# Changing a minibinder for the PI3K-C2β PX domain

The target is the PX domain of human phosphatidylinositol 4-phosphate 3-kinase C2 domain-containing subunit beta.

Target sequence: GRISDVFLCRHEKIFHPNKGYIYVVKVMRENTHEATYIQRTFEEFQELHNKLRLLFPSSHLPSFPSRFVIGRSRGEAVAERRREELNGYIWHLIHAPPEVAECDLVYTFFHPLPRDE

Starting binder sequence: QNVLARLSSSKRRLRRIILNLLLMAISSIRRAGSDSPAGRAFREEYRAYLRRRFGVSPEEFDELMRRIGELLSRNSNYTAESLEAELSQ

Predicted starting complex, target first:
Amino acid sequence: GRISDVFLCRHEKIFHPNKGYIYVVKVMRENTHEATYIQRTFEEFQELHNKLRLLFPSSHLPSFPSRFVIGRSRGEAVAERRREELNGYIWHLIHAPPEVAECDLVYTFFHPLPRDE
Amino acid sequence: QNVLARLSSSKRRLRRIILNLLLMAISSIRRAGSDSPAGRAFREEYRAYLRRRFGVSPEEFDELMRRIGELLSRNSNYTAESLEAELSQ
């Protein structure tokens, strides 16, 4: 069903296939009582945004968080900053005009993957 | 048989979801290293997932992945929409 709300709950450190962080997103849909939880990396959010720019080159998409990392504060602090910024990004995405917010790319991005089961 | 032709009797959204999942699978596999144990594991994971959730046979999965891989080798900027157009011809 239609996505009614999203919330980026937390970051989690992962070690496989490579060291990094995932971001846990709570997804609410109109026709279900239960939230689904999905796991996406920063890079996967970047890929989503890049594909949206290809699909909607003339539309005002939400601004995507900077990839820039200052100094050597990459670990937990960077992950938490990214969590906050990505949370804002996805909120604006699902509240964009329906042609963007309800497109198949956005729907599939928030759809469970094998890792989420 | 072309799995997209079989799925064309289905809703357009279903085809787009499958194609987007295949693009996500390719991204995951490539990030892990396509010839690595992790990359092969991701491939099998998505193969089983698409069979379970969408009825895509292993043979159909393999054929779609091969065709999409060939398209991506020529142009890295595919969406599900542009893939659908290429694969329907």

Every structure and every effect on binding described here is a computed prediction, not a measurement.

## 1. N20W/S28R

Is N20W/S28R bad news for binding?

Result: No, good news: predicted binding rises sharply. Both changes lie in the binder's helix 2. Asn20 rests against target Leu105 and Thr108, whereas the larger Trp20 spans Thr108 and Leu113. Ser28 only grazes target Glu44 and Arg115, and Arg28 brings a positive charge close to that same arginine, a potential repulsion.

The binder shifts, gaining contacts that include a salt bridge from its Arg12 to target Asp104, while its Ser27 loses a hydrogen bond to target Glu47. This variant alone cannot divide the credit. Both changes carry forward in the running best.

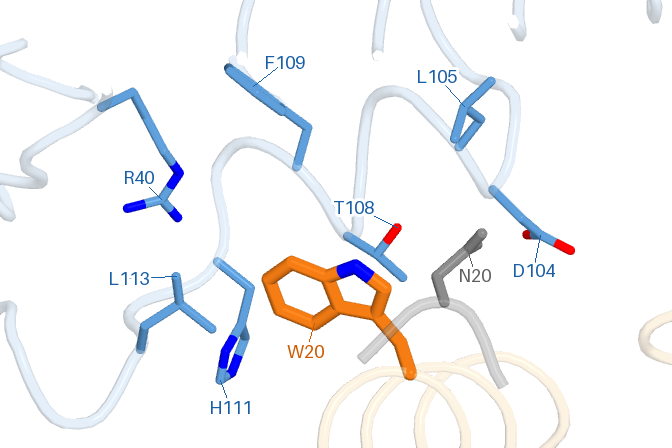
N20W, with the old side chain in gray, the new one in orange and target residues, including Leu105, Thr108 and Leu113, in blue. These views use one predicted model apiece and draw its polar contacts as dashes; the description keeps to bonds found in a majority of the models.

## 2. R52E

True or false: compared with the running best, R52E changes binding very little?

Result: False; predicted binding deteriorates badly. Arg52, in the binder's helix 3, forms a salt bridge with Glu117 in a target loop. Glu52 makes no lasting contact, and binder Trp20 also loses touch with target Leu113. Reversing the charge probably removes a useful attraction. The change is dropped.

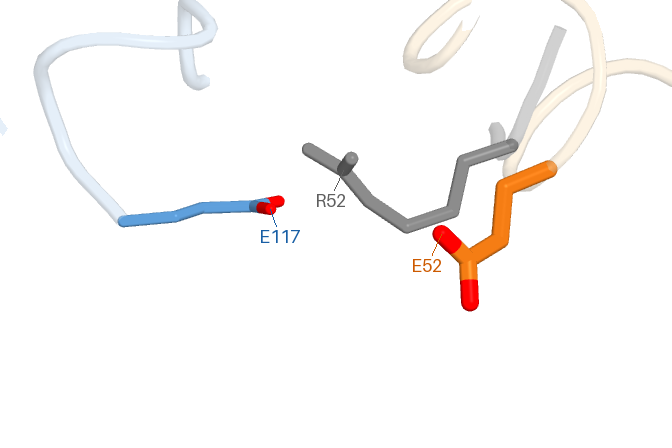
R52E, shown with target Glu117.

## 3. W20N

What is the net effect on binding when the running best takes W20N?

Result: A large net loss in predicted binding. Trp20 covers target Thr108 and Leu113, but with asparagine restored the binder has no reliable placement. This variant is the starting design plus S28R, so it suggests that the tryptophan is essential to the gain in variant 1. Trp20 stays.

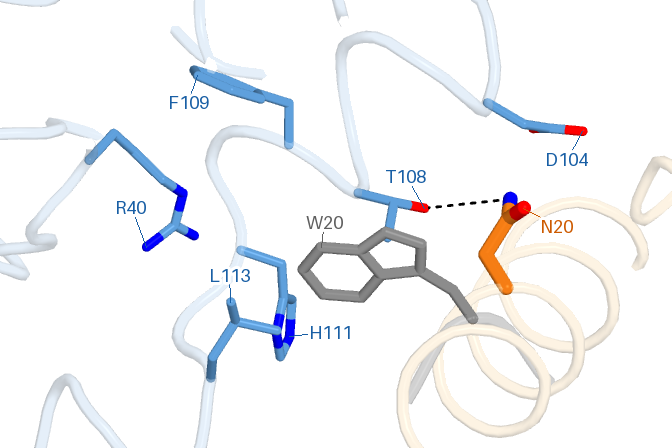
W20N, with target residues including Thr108, Phe109 and Leu113.

## 4. E45V/Y46F

With E45V/Y46F, does the binder become less sticky toward the target?

Result: Yes, it is predicted to be far less sticky. Glu45 and Tyr46, in the binder's helix 3, both lean on target Pro114. Valine removes a charge and suits helices less well, while phenylalanine removes a hydroxyl. The new complex is too uncertain to interpret, and neither change can be blamed alone. Neither is kept.

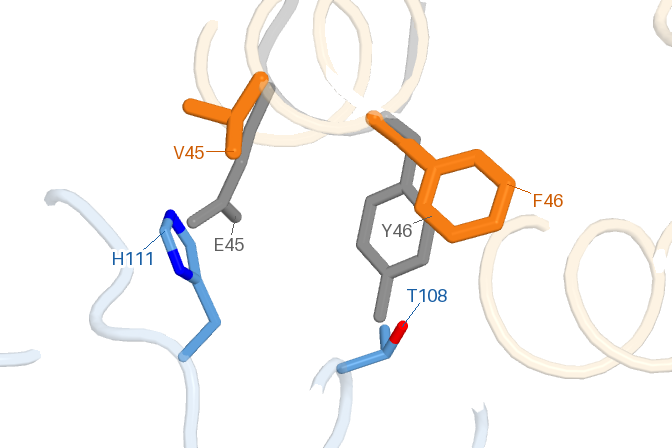
E45V/Y46F, with the old binder laid onto the new pose and target Thr108 and His111 drawn.

## 5. W20V

Frankly, is W20V bad news for binding?

Result: Yes, predicted binding suffers greatly. Valine keeps binder position 20 hydrophobic, yet no dependable binding arrangement emerges. Its short, branched side chain probably cannot replace a ring system reaching across target Thr108 and Leu113. The running best stands.

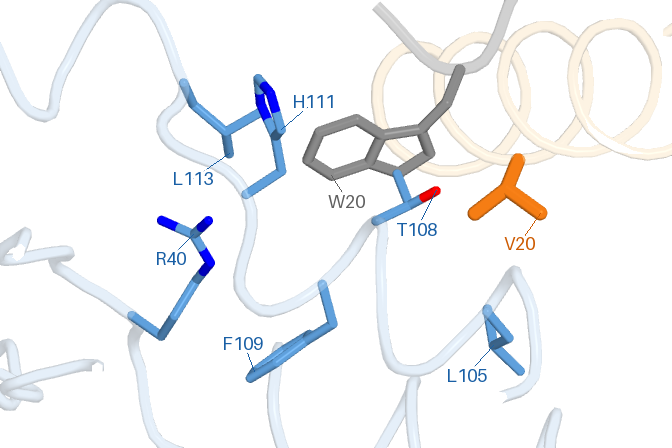
W20V, with target residues including Leu105, Thr108 and Leu113.

## 6. N77D

True or false: N77D makes very little difference to binding?

Result: False; computed binding deteriorates. Position 77 lies in a binder loop, and neither asparagine nor aspartate holds a consistent target contact in this comparison. The change adds a negative charge, but the contacts do not explain the loss. Asn77 stays.

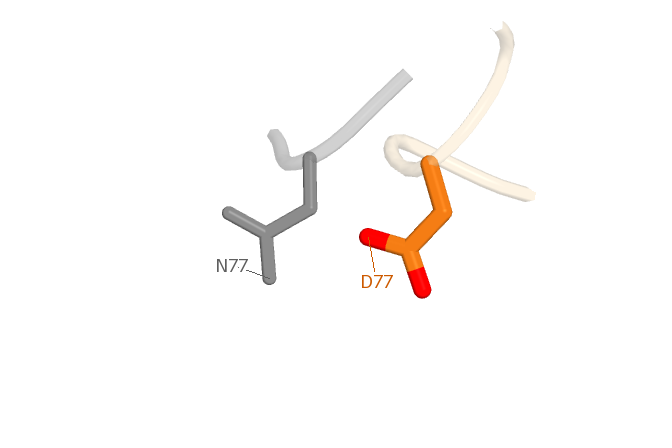
N77D, with no target residue close enough to be drawn.

## 7. R16N

What is the net effect of R16N on binding?

Result: A large predicted loss. Arg16, in the binder's helix 2, lies against target Asp104 and forms a salt bridge with it. Asn16 manages a hydrogen bond to the same residue, but a short, neutral amide is probably a poorer partner for this acid.

Elsewhere, binder Leu21 gains contact with target Leu113, and target His111 trades its contact with binder Phe54 for a hydrogen bond to binder Arg53. The running best keeps Arg16.

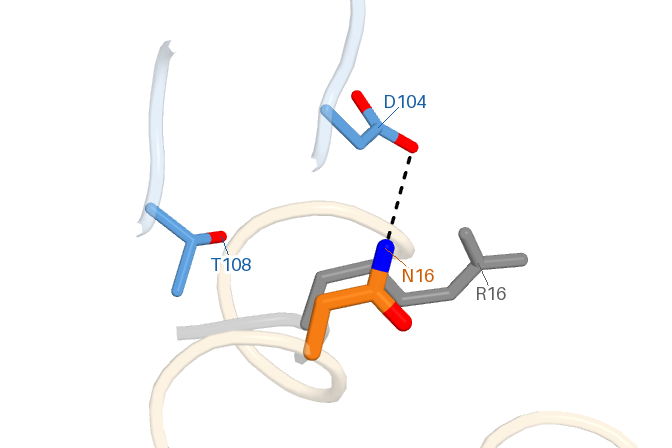
R16N, shown with target Asp104 and Thr108.

## 8. W20T

Does W20T make the binder less sticky toward the target?

Result: Yes, much less sticky in the prediction. The binder loses the ring that meets target Thr108 and Leu113, and its placement becomes uncertain. Threonine is shaped like valine but carries a hydroxyl, so adding polarity to a short side chain appears to offer no rescue. The change is discarded.

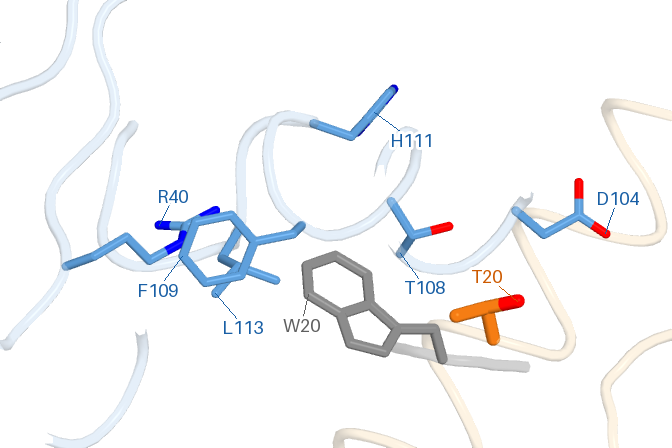
W20T, with target residues including Asp104, Thr108 and Leu113.

## 9. W20N/I68A

Is the pair W20N/I68A bad news for binding?

Result: Yes, modelled binding suffers heavily. Binder Asn20 touches and hydrogen-bonds to target Thr108 but lacks tryptophan's contact with Leu113. Position 68, in the binder's helix 4, has no regular target partner before or after.

The binder moves, and its Arg28 leaves target Arg115 for a hydrogen bond to the backbone of target Gln39. Binder Arg13 and Ile17 lose their respective contacts with target Glu102 and His111. W20N alone already causes a large predicted loss, so the role of I68A is unclear. Both are dropped.

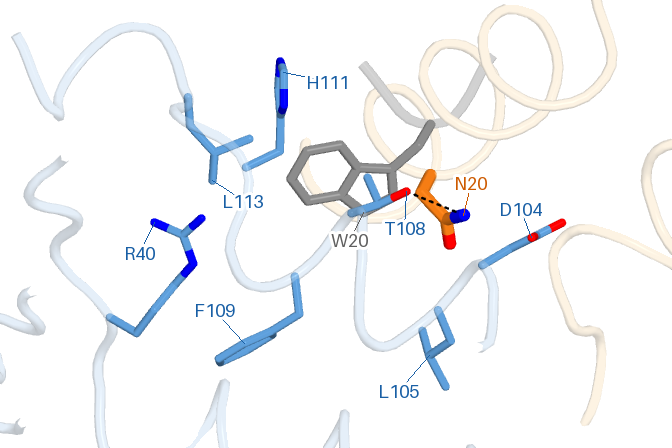
W20N, with target residues including Leu105, Thr108 and His111.

## 10. L21I/R52N

True or false: L21I/R52N leaves binding nearly unchanged?

Result: False; predicted binding deteriorates. Position 21, in the binder's helix 2, only brushes the target loop around Pro112 and Leu113 with either side chain. Binder Asn52 gives up the salt bridge to target Glu117, although binder Trp20 gains contacts with target Phe109 and His111. The missing bridge is a plausible cause, in line with variant 2, but the changes are not separated here. Neither carries forward.

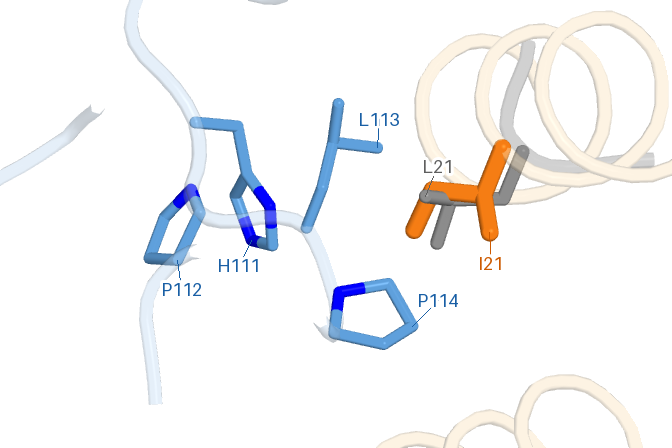
L21I, shown with target His111, Pro112, Leu113 and Pro114.

## 11. Y46R

On balance, what does Y46R do to binding?

Result: It brings a large net loss in predicted binding. Binder Tyr46 sits against target Pro114, and aromatic rings generally pair well with proline. A flexible, charged arginine may suit that spot poorly, though the new complex is too uncertain to show how. Tyr46 stays.

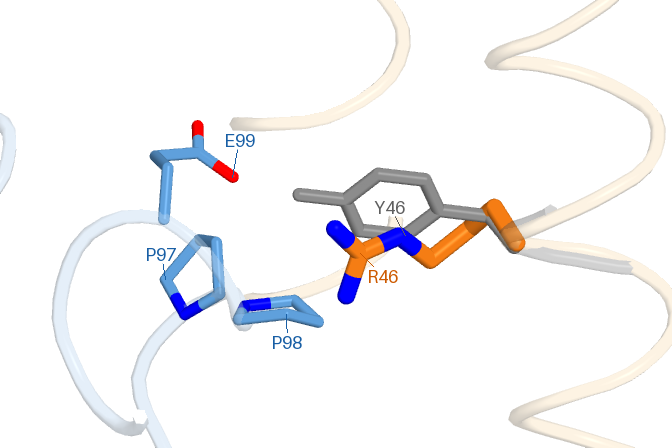
Y46R, with the old binder laid onto the new pose and target Pro97, Pro98 and Glu99 drawn.

## 12. P58D

With P58D, does the binder become less sticky?

Result: Yes, it is expected to be less sticky. Neither proline nor aspartate at this position in the binder's helix 4 keeps in contact with the target. An effect on the binder's own shape is possible, but the contacts offer no explanation. Pro58 is retained.

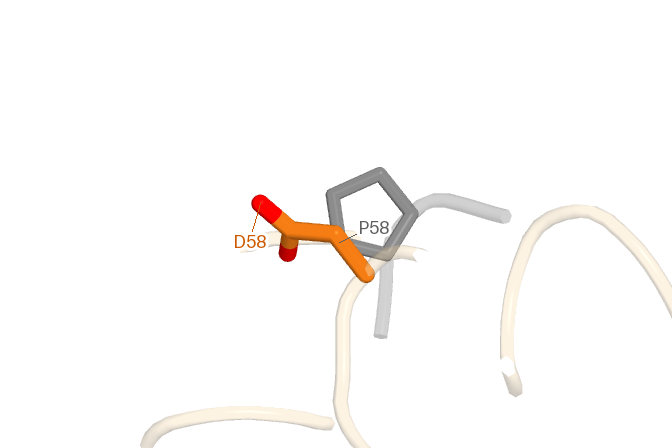
P58D, with no target residue near enough to appear.

## 13. W20Y

Plainly put, is W20Y bad news for binding?

Result: Yes, predicted binding falls steeply. Binder Tyr20 meets target Asp104, Leu105 and Thr108, but not Leu113, which tryptophan reaches. Binder Arg31 gains a salt bridge to target Glu47, while binder Phe54 parts from target His111. An aromatic ring alone seems insufficient in this running best, which keeps Trp20.

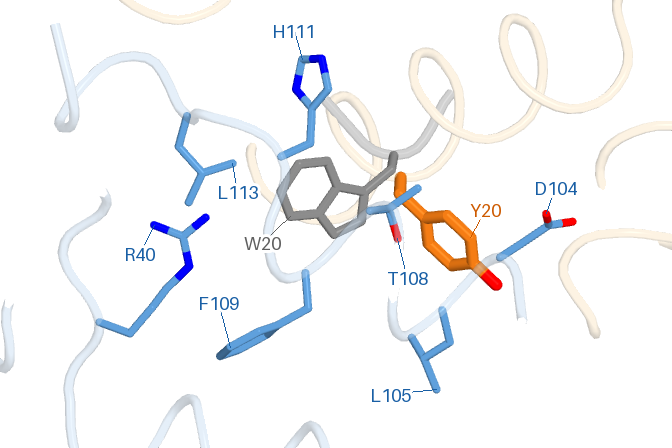
W20Y, with target residues including Asp104, Leu105, Thr108 and Leu113.

## 14. W20H

True or false: compared with the running best, W20H hardly alters binding?

Result: False; computed binding deteriorates severely. Binder His20 keeps the contact with target Thr108 and loses Leu113. That target leucine now meets binder Leu21 in place of Met24, and binder Phe54 loses target His111. The smaller, more polar ring probably cannot support the arrangement that tryptophan does. The change is dropped.

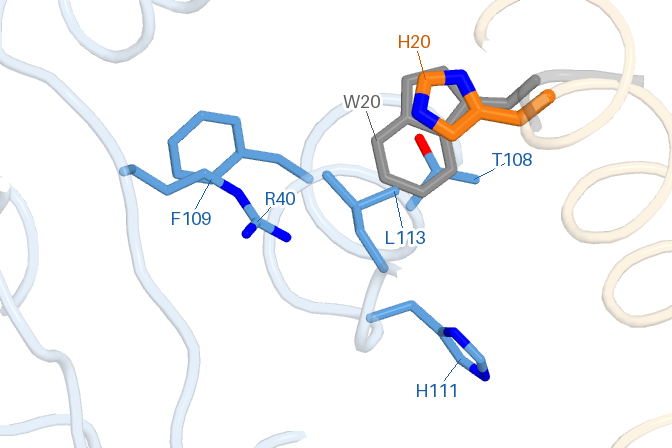
W20H, with target residues including Thr108, His111 and Leu113.

## 15. W20S

What is the net effect on binding of introducing W20S?

Result: A large net loss is predicted. Serine offers little surface to replace binder Trp20 against target Thr108 and Leu113, and no trustworthy complex emerges. With Arg28 in the binder, every replacement tried for Trp20 fares far worse. The running best is unchanged.

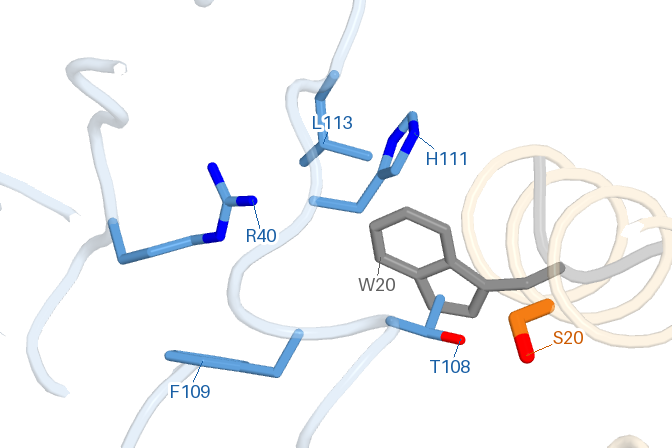
W20S, with target residues including Thr108, Phe109 and Leu113.

## 16. R28I

Does R28I leave the binder less sticky toward the target?

Result: No, it is predicted to become stickier. Binder Arg28 holds a positive charge near target Arg115, whereas the neutral Ile28 just skims Arg115 and Pro17. Relief of that repulsion is a likely benefit.

New contacts also form between binder Trp20 and target Phe109, binder Met24 and target Glu44, and binder Phe42 and target Pro17. The running best now carries Trp20 and Ile28.

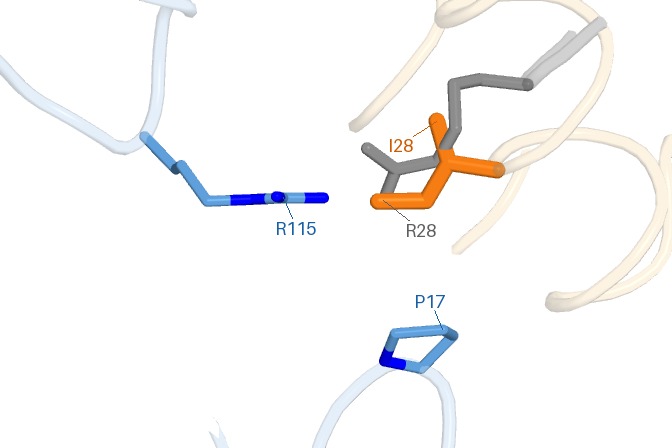
R28I, shown with target Pro17 and Arg115.

## 17. W20N/Y46L

Is W20N/Y46L bad news for binding?

Result: Yes, predicted binding suffers greatly. Binder Asn20 touches target Leu105 and Thr108, where tryptophan covers Thr108, Phe109 and Leu113. Binder Leu46 still meets target Pro114, as tyrosine does. Binder Arg12 and Arg16 lose their salt bridges to target Asp104, while binder Ser27 regains its hydrogen bond to target Glu47. This comparison alone cannot assign the loss to either change, and the pair is not kept.

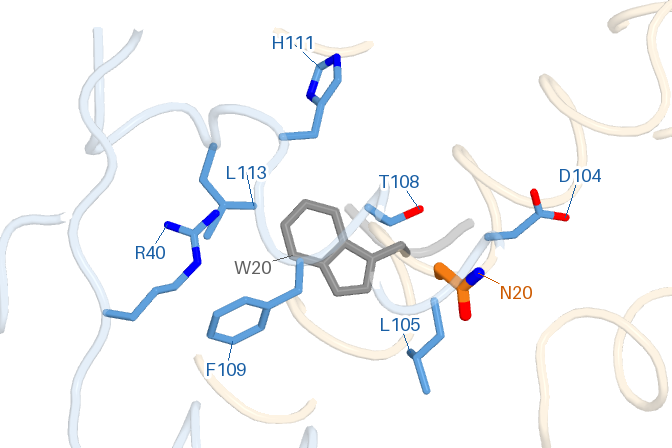
W20N, with target residues including Asp104, Leu105 and Thr108.

## 18. R52E

True or false: with Ile28 in the running best, R52E changes binding very little?

Result: False; modelled binding deteriorates. Binder position 52 again loses its salt bridge to target Glu117. This time the binder shifts, bringing its Trp20 against target Lys51 and Leu55 and breaking the bridges from its Arg12 and Arg16 to target Asp104. The positive charge at position 52 appears useful in both backgrounds, and Arg52 stays.

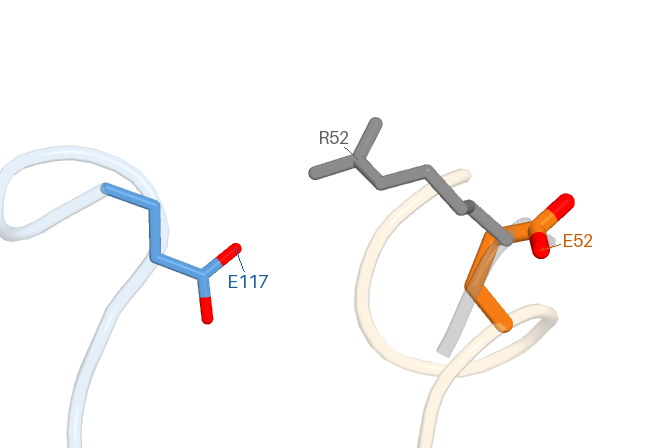
R52E, with target Glu117 drawn.

## 19. W20N

What is the net effect on binding when the running best, now carrying Ile28, takes W20N?

Result: A net gain in predicted binding. Binder Asn20 lies against target Leu105 and Thr108, giving up Phe109 and Leu113. Binder Leu21 gains contact with target Thr108, binder Ser27 hydrogen-bonds to target Glu47, and binder Arg31 reaches target Glu43. The losses include the salt bridge from binder Arg16 to target Asp104. The change is kept.

The same change is strongly unfavorable in variant 3, where the binder has Arg28. Tryptophan may compensate for that arginine, while with Ile28 the smaller asparagine may let helix 2 settle better. Variant 17 differs from this one only by Y46L, which points to that change as the source of its loss.

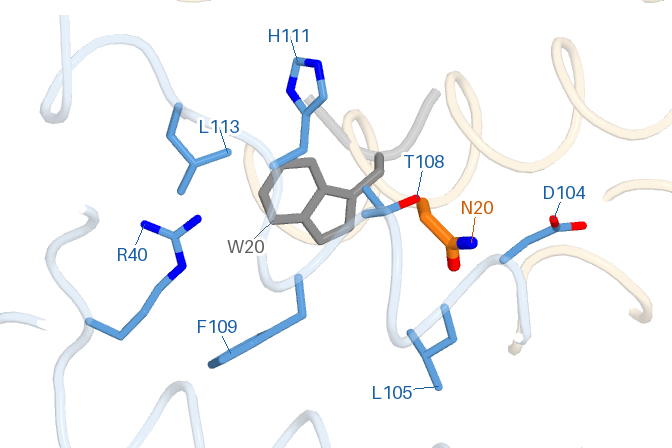
W20N, with target residues including Leu105, Thr108, Phe109 and Leu113.

## Which design is best overall?

Variant 19 is the best, with predicted binding far better than at the start. Because position 20 returns to asparagine, its only net change is S28I. Ile28 makes little direct contact when introduced, so its benefit may be partly indirect.

Final binder sequence: QNVLARLSSSKRRLRRIILNLLLMAISIIRRAGSDSPAGRAFREEYRAYLRRRFGVSPEEFDELMRRIGELLSRNSNYTAESLEAELSQ

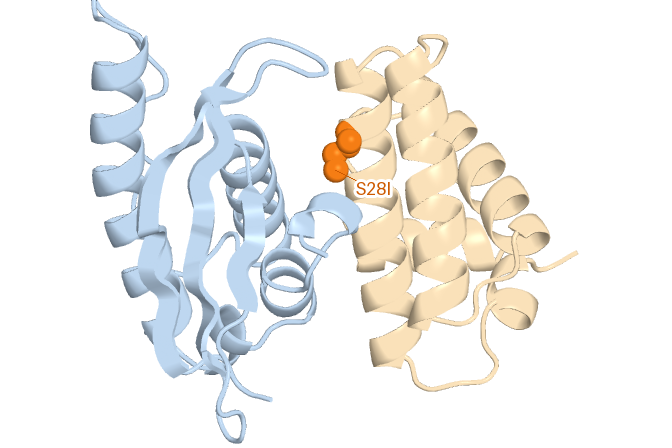
The whole final complex, with the target in pale blue, the binder in pale orange and the S28I side chain as orange spheres.

## What does this target want from a binder?

The predictions favor an interface carried by binder helices 2 and 3, with arginines facing the target's acids. Binder Arg13 and Arg16 meet target Asp104, binder Arg31 pairs with target Glu47, and binder Arg52 and Arg53 pair with target Glu117.

They also favor close nonpolar contact. Binder Ile17, Leu21 and Met24 meet target Tyr107, Thr108 and Leu113, respectively. The binder's aromatic Tyr46, Tyr49 and Phe54 line the target loop from His111 to Pro114, and its Phe42 meets target Pro17. Most of these roles rest on modelled contacts alone, but at position 46 tyrosine clearly outperforms leucine and arginine.

Binder positions 20 and 28 are best chosen together. Arg28 needs tryptophan among the residues tried at position 20, while the preferred combination is neutral Ile28 with the small, polar Asn20.

In the binder, the predictions disfavor a positive charge beside target Arg115, an acid at position 52 and asparagine at position 16. Aspartate at position 58 or 77 also lowers predicted binding where tried, for reasons the contacts do not reveal.